Client: My target is the Chorein N-terminal domain of autophagy-related protein 2 from Schizosaccharomyces pombe. The site is a largely hydrophobic surface formed by exposed strands and neighbouring helices.

The target sequence is: RLLAFALRKLIGSILLENVQPEDIDILFSKGVLMLSNLQLNCSFLNAVVSLPMINFTKGTLRRLILRLNVTDIVNLNVELEVNGLSLEIELVPPDE

My starting minibinder, 63 residues long, is: NLPEIKLSPTFRPTPDAKVLVKGPGLSPAEADRLAAEAIAGVYEALRREFERAVEKGVERKNQ

Co-folded model of the target and the binder:
Amino acid sequence: RLLAFALRKLIGSILLENVQPEDIDILFSKGVLMLSNLQLNCSFLNAVVSLPMINFTKGTLRRLILRLNVTDIVNLNVELEVNGLSLEIELVPPDE
Amino acid sequence: NLPEIKLSPTFRPTPDAKVLVKGPGLSPAEADRLAAEAIAGVYEALRREFERAVEKGVERKNQ
Repeated sequence: RLLAFALRKLIGSILLENVQPEDIDILFSKGVLMLSNLQLNCSFLNAVVSLPMINFTKGTLRRLILRLNVTDIVNLNVELEVNGLSLEIELVPPDE
Repeated sequence: NLPEIKLSPTFRPTPDAKVLVKGPGLSPAEADRLAAEAIAGVYEALRREFERAVEKGVERKNQ
């Protein structure tokens, strides 16, 4: 419920695609959600991954997998697996 | 002192990331170094945002 909202915000921030509430319901009902061929938000990457002289121009993931694992009565593990990260970066001349 | 459901995040990137580095005049060693830095930076950002989202999901149990 609240976790579903937080996960949607996470995915919406990192990716250029919106995750629907129905997708999050699948995660909670089946214990796994798989998304394929996702595009990354380069504006977010450039803001969060602040590397000198590097500009992210493109990012894709072949697959993003969320899993819910119950490890204990009060412990729930949320696993995020990412496959096939593909980045394009360019060198940005120093803007002195 | 209420026992709460604890959510623990696990981040699992697979070792198949690829980077295309655009820029004239780079040596192969410099390109590899920039690629490694870019991959590590993206994974760290994904891990941090994922952990933050899981923490937010636990924090707000009152309604």

Consultant: The structures here are computed, and each swap's effect is inferred from a model's assessment of the interface, so nothing is measured. Two binder strands pair with the target's backbone along V74 to L91, while a long binder helix covers nonpolar side chains. Each variant is compared with the template, meaning the best design so far.

Client: What does L to K at position 20 do?

Consultant: Predicted binding is essentially unchanged. On the binder's second strand, lysine keeps leucine's backbone hydrogen bonds to target L87 and I89 and still lies against E88. Strand pairing uses the main chain, which may explain the tolerance. The starting design remains the template.

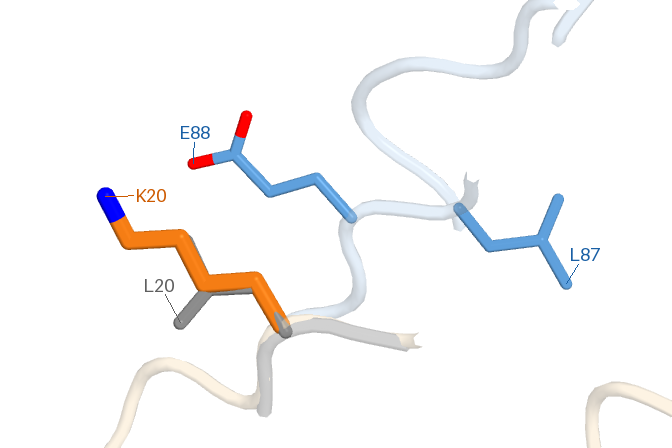
L to K at position 20 beside target L87 and E88, with the old side chain gray, the new one orange and target residues blue. In every panel, a dashed line is a polar contact in that particular model; the text goes by what most predictions agree on, which may be fewer bonds.

Client: And L to R at position 20, with L to M at position 46?

Consultant: The pair is predicted to bind about as well, and neither swap is kept. R20 preserves the strand pairing but leaves target E88. In the helix, M46 reaches beyond target I14 to L40, L61 and V82. Meanwhile binder K22 loses its salt bridge to target E88 and its backbone bond to L91, so gains and losses may cancel.

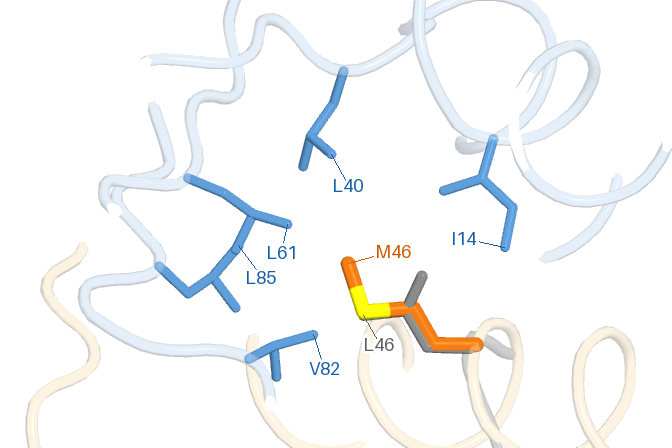
L to M at position 46, with target I14, L40, L61, V82 and L85.

Client: What about F to Y at position 50?

Consultant: Predicted affinity is slightly higher, and this becomes the template. The ring, projecting from the helix, stays against target L10, V78 and L80, gives up contact with E79, and gains a hydrogen bond to the backbone of V78. Tyrosine probably suits a spot where nonpolar side chains border an available backbone group.

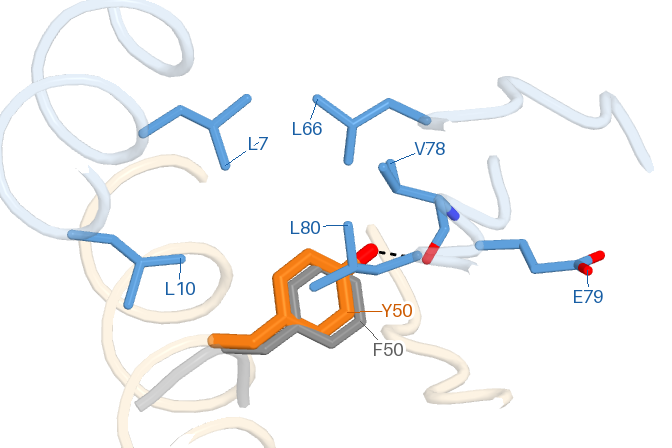
F to Y at position 50, with target L10, V78, E79 and L80.

Client: How does K to N at position 61 fare?

Consultant: By the model, it is about equally likely to bind, so the template stands. Near the helix's end, lysine only grazes target L2, whereas asparagine rests against it. That closer contact seems to count for little.

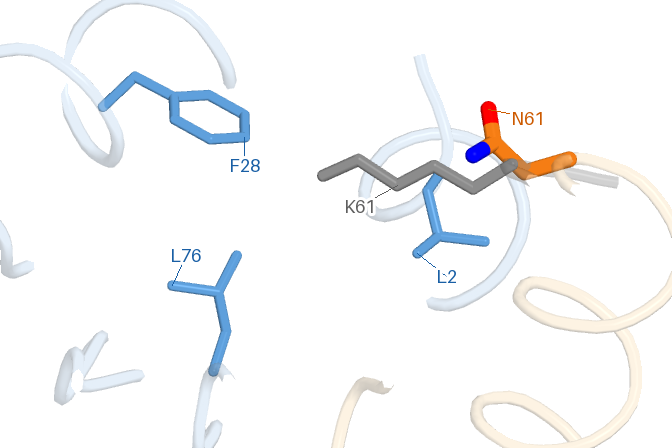
K to N at position 61, with target L2, F28 and L76.

Client: Suppose V to N at position 19 comes with L to I at position 26.

Consultant: That variant is predicted to bind worse and is set aside. Binder V19 contacts target L87 and I89 from the second strand. Asparagine holds only L87, and binder V21 loses target I89 too. In the loop, I26 meets target L91 just as leucine does. A polar amide among hydrophobic side chains is the likelier cause, though neither swap is seen alone.

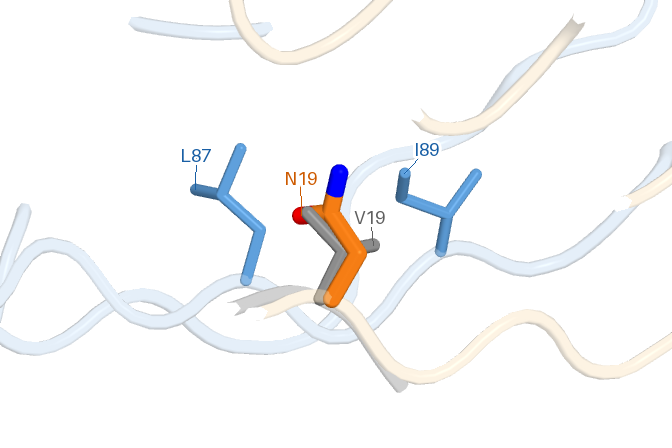
V to N at position 19, with target L87 and I89.

Client: What of K to F at position 22, A to V at position 38 and K to M at position 61?

Consultant: Predicted affinity stays about level, and none carries forward. F22 keeps the backbone bonds to target I89 and L91, but trades the E88 salt bridge for simple packing. On the helix, V38 adds target L51 to F56 and I89, and M61 reaches target L3. Binder L34 and V42 each lose some packing, perhaps offsetting the additions.

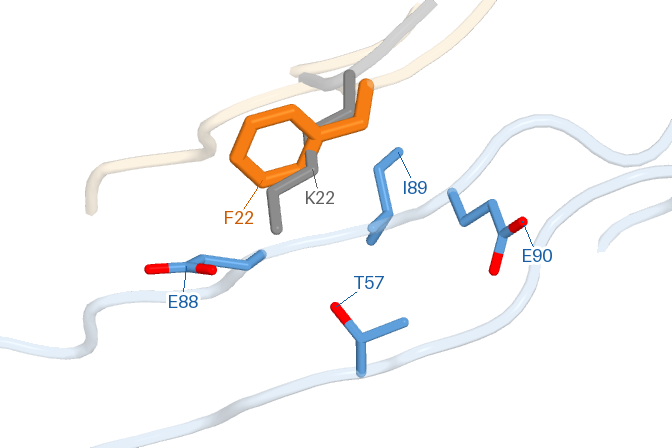
K to F at position 22, with target T57, E88, I89 and E90.

Client: How about Y to F at position 50, R to E at position 60 and K to L at position 61?

Consultant: Together they leave predicted binding much the same, so the template keeps Y50. Phenylalanine loses the hydrogen bond to target V78 but regains contact with E79. E60 touches target L2 as arginine does, and binder L61 finds no lasting partner. This fits the tyrosine's advantage being small.

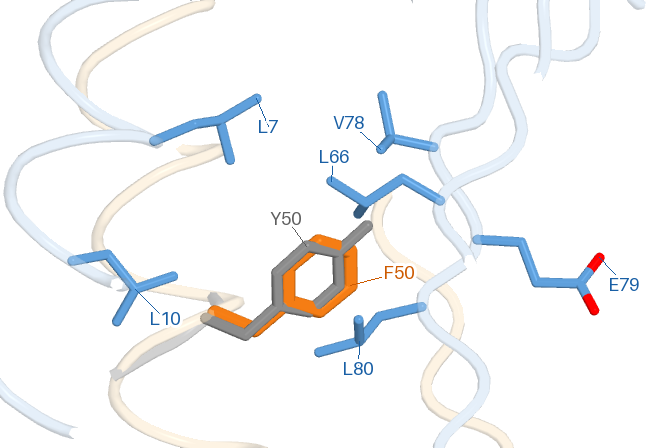
Y to F at position 50, with target L10, V78, E79 and L80.

Client: What happens with T to S at position 14?

Consultant: It is predicted to bind more weakly, so threonine stays. In the loop between the binder's strands, T14 lies against target E81 and hydrogen-bonds to the V82 backbone through both its main chain and its side chain. Serine retains only the main-chain bond and contacts target N83 instead. Threonine's methyl group may help hold the hydroxyl in position.

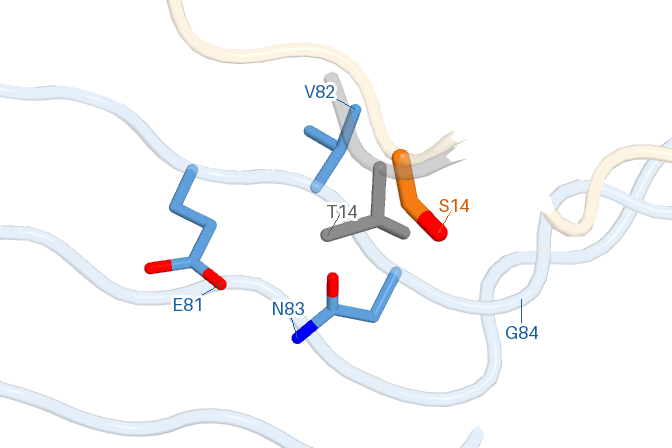
T to S at position 14, with target E81, V82, N83 and G84.

Client: And L to Y at position 34?

Consultant: There is no real change in predicted binding, and leucine is retained. Both side chains reach from the helix to target I54 and L91, and tyrosine also meets M53. There appears to be room for a ring but little reward for it.

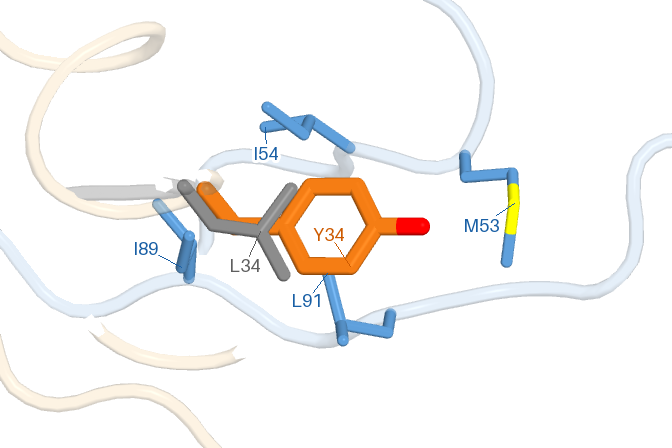
L to Y at position 34, with target M53, I54, I89 and L91.

Client: What follows from F to V at position 11 plus K to R at position 22?

Consultant: Predicted binding is reduced, and the template holds. On the first strand, F11 covers target L80 and V82, while valine scarcely reaches L80. Nearby, binder S8 and T10 lose hydrogen bonds to target N77, and S8 its pairing with V78. R22 keeps its backbone bonds and the salt bridge to target E88, so I suspect the missing ring, although the swaps come together.

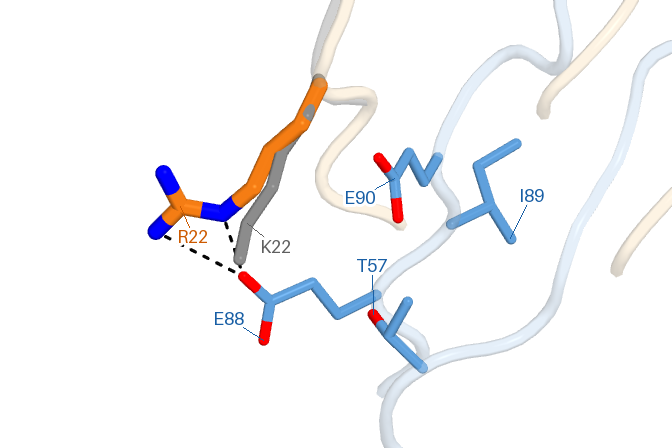
K to R at position 22, with target T57, E88, I89 and E90.

Client: What about K to E at position 18 with V to A at position 42?

Consultant: The variant is predicted to bind neither better nor worse, and is not adopted. E18 stays paired with target L85 and L87 and adds contact with S86. On the helix, V42 touches target L45, F56, L85 and L87, while alanine reaches only L87. Binder L46 gains contact with target V82, which might partly compensate.

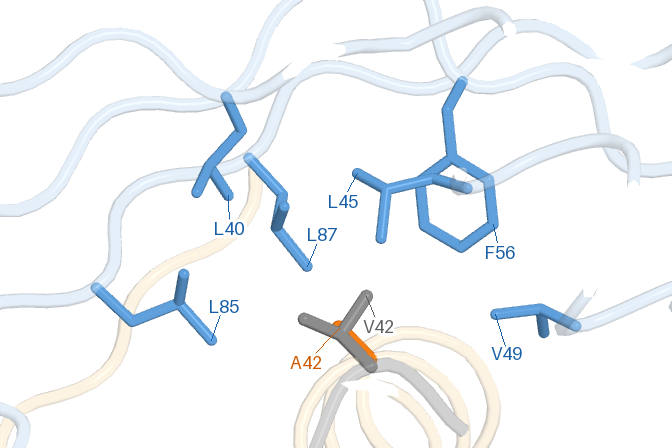
V to A at position 42, with target L45, F56, L85 and L87.

Client: Take S to T at position 8, K to R at position 22 and K to L at position 61.

Consultant: This combination is predicted to bind more tightly, and all three swaps enter the template. The contacts do not explain why. T8 makes serine's bonds to target L76, N77 and V78. R22 stays paired with target I89 and L91 but lacks lysine's E88 salt bridge and E90 contact. Binder L61 only brushes target L2. Threonine's preference for strands could help, but no single swap can take the credit.

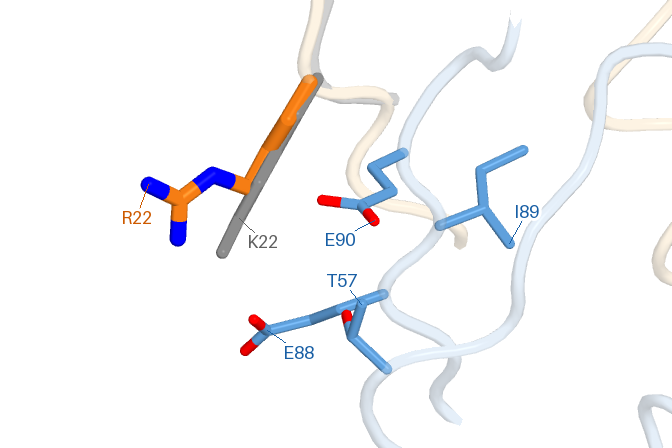
K to R at position 22, with target T57, E88, I89 and E90.

Client: What does K to E at position 56 do?

Consultant: By the model, it is less likely to bind, so lysine stays. K56 on the helix only skims target A6. Glutamate settles against target L10, while binder E49 and Y50 both lose that leucine. Farther off, binder D16 loses its salt bridge to target R62. The charge reversal may shift how the helix sits.

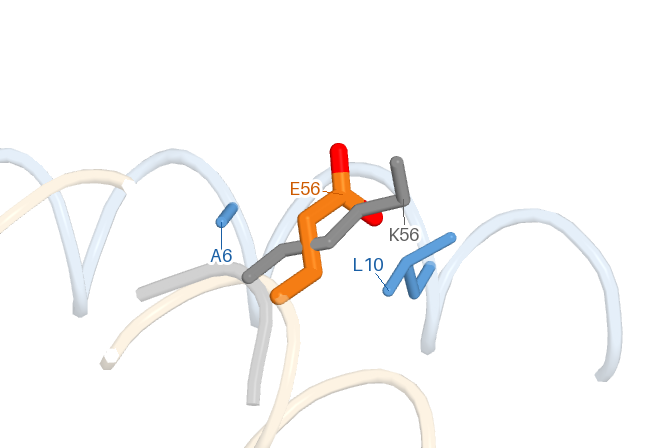
K to E at position 56, with target A6 and L10.

Client: And K to R at position 6 with L to A at position 7?

Consultant: Predicted binding is improved, making this the template. At the start of the first strand, R6 keeps the backbone bonds to target V74 and L76, while A7 gives up most of leucine's contact with L76 and V78. Elsewhere, binder I5 meets target L76, binder R12 lies against target E79, and binder E49 hydrogen-bonds to target S13, though bonds to target N77 disappear. A smaller side chain may let the interface resettle, but the two swaps' effects cannot be separated.

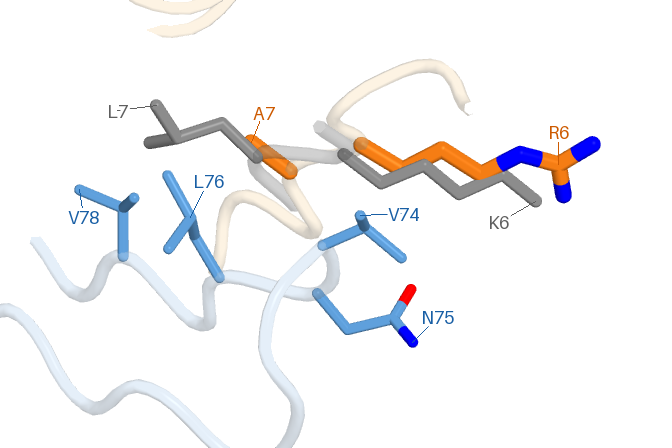
K to R at position 6 and L to A at position 7, with target V74, N75, L76 and V78.

Client: How about V to Y at position 21 with V to L at position 42?

Consultant: Predicted affinity is lower, and both valines remain. V21 sits against target I89 and L91. Tyrosine exchanges I89 for E90, and neighbouring binder R22 loses its backbone bond to target L91. L42 keeps target L45, L85 and L87 but loses F56. Extra bulk at either position may disturb the fit.

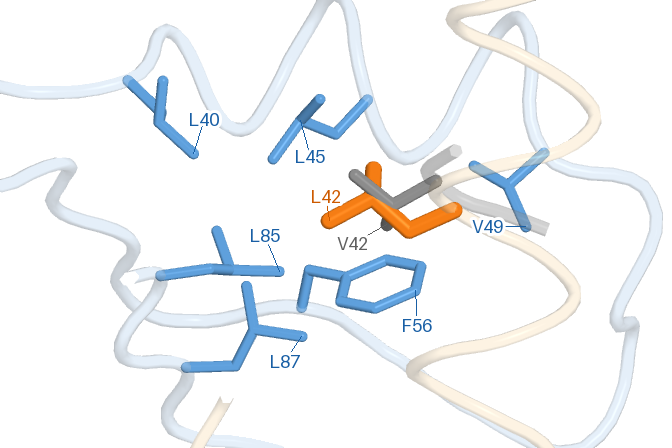
V to L at position 42, with target L45, F56, L85 and L87.

Client: Which design comes out best overall?

Consultant: The one carrying R6, A7, T8, R22, Y50 and L61. It is predicted to bind far better than the start, with moderate confidence in the modelled interface.

Its sequence is: NLPEIRATPTFRPTPDAKVLVRGPGLSPAEADRLAAEAIAGVYEALRREYERAVEKGVERLNQ

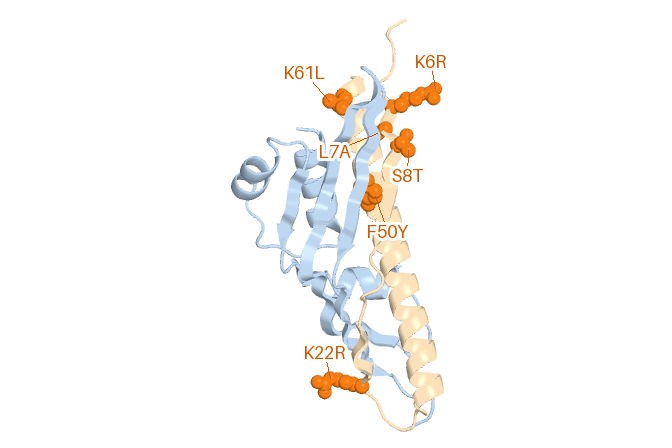
The whole final complex, with the target pale blue, the binder pale orange and side chains that differ from the start as orange spheres.

Client: So what does this target want from a binder?

Consultant: The predictions favor extended backbone pairing, through binder positions 6, 8, 10, 12 and 14 along target V74 to V82, and positions 18, 20 and 22 along target L85 to L91. Those last three tolerate varied side chains, and the salt bridge to target E88 looks dispensable. Position 14 prefers threonine to serine.

Between the pairing residues, they favor nonpolar side chains: a ring at 11 over target L80 and V82, and compact valines at 19 and 21 against target L87, I89 and L91. Position 7 can be small. The binder helix covers the remaining hydrophobic surface with L34, A38, V42 and L46, with some latitude in size, plus an aromatic at 50, where tyrosine has a slight edge.

They argue against glutamate at 56. Less certainly, because the evidence comes from paired swaps, they also discourage shrinking 11, making 19 polar, or enlarging 21 and 42 together.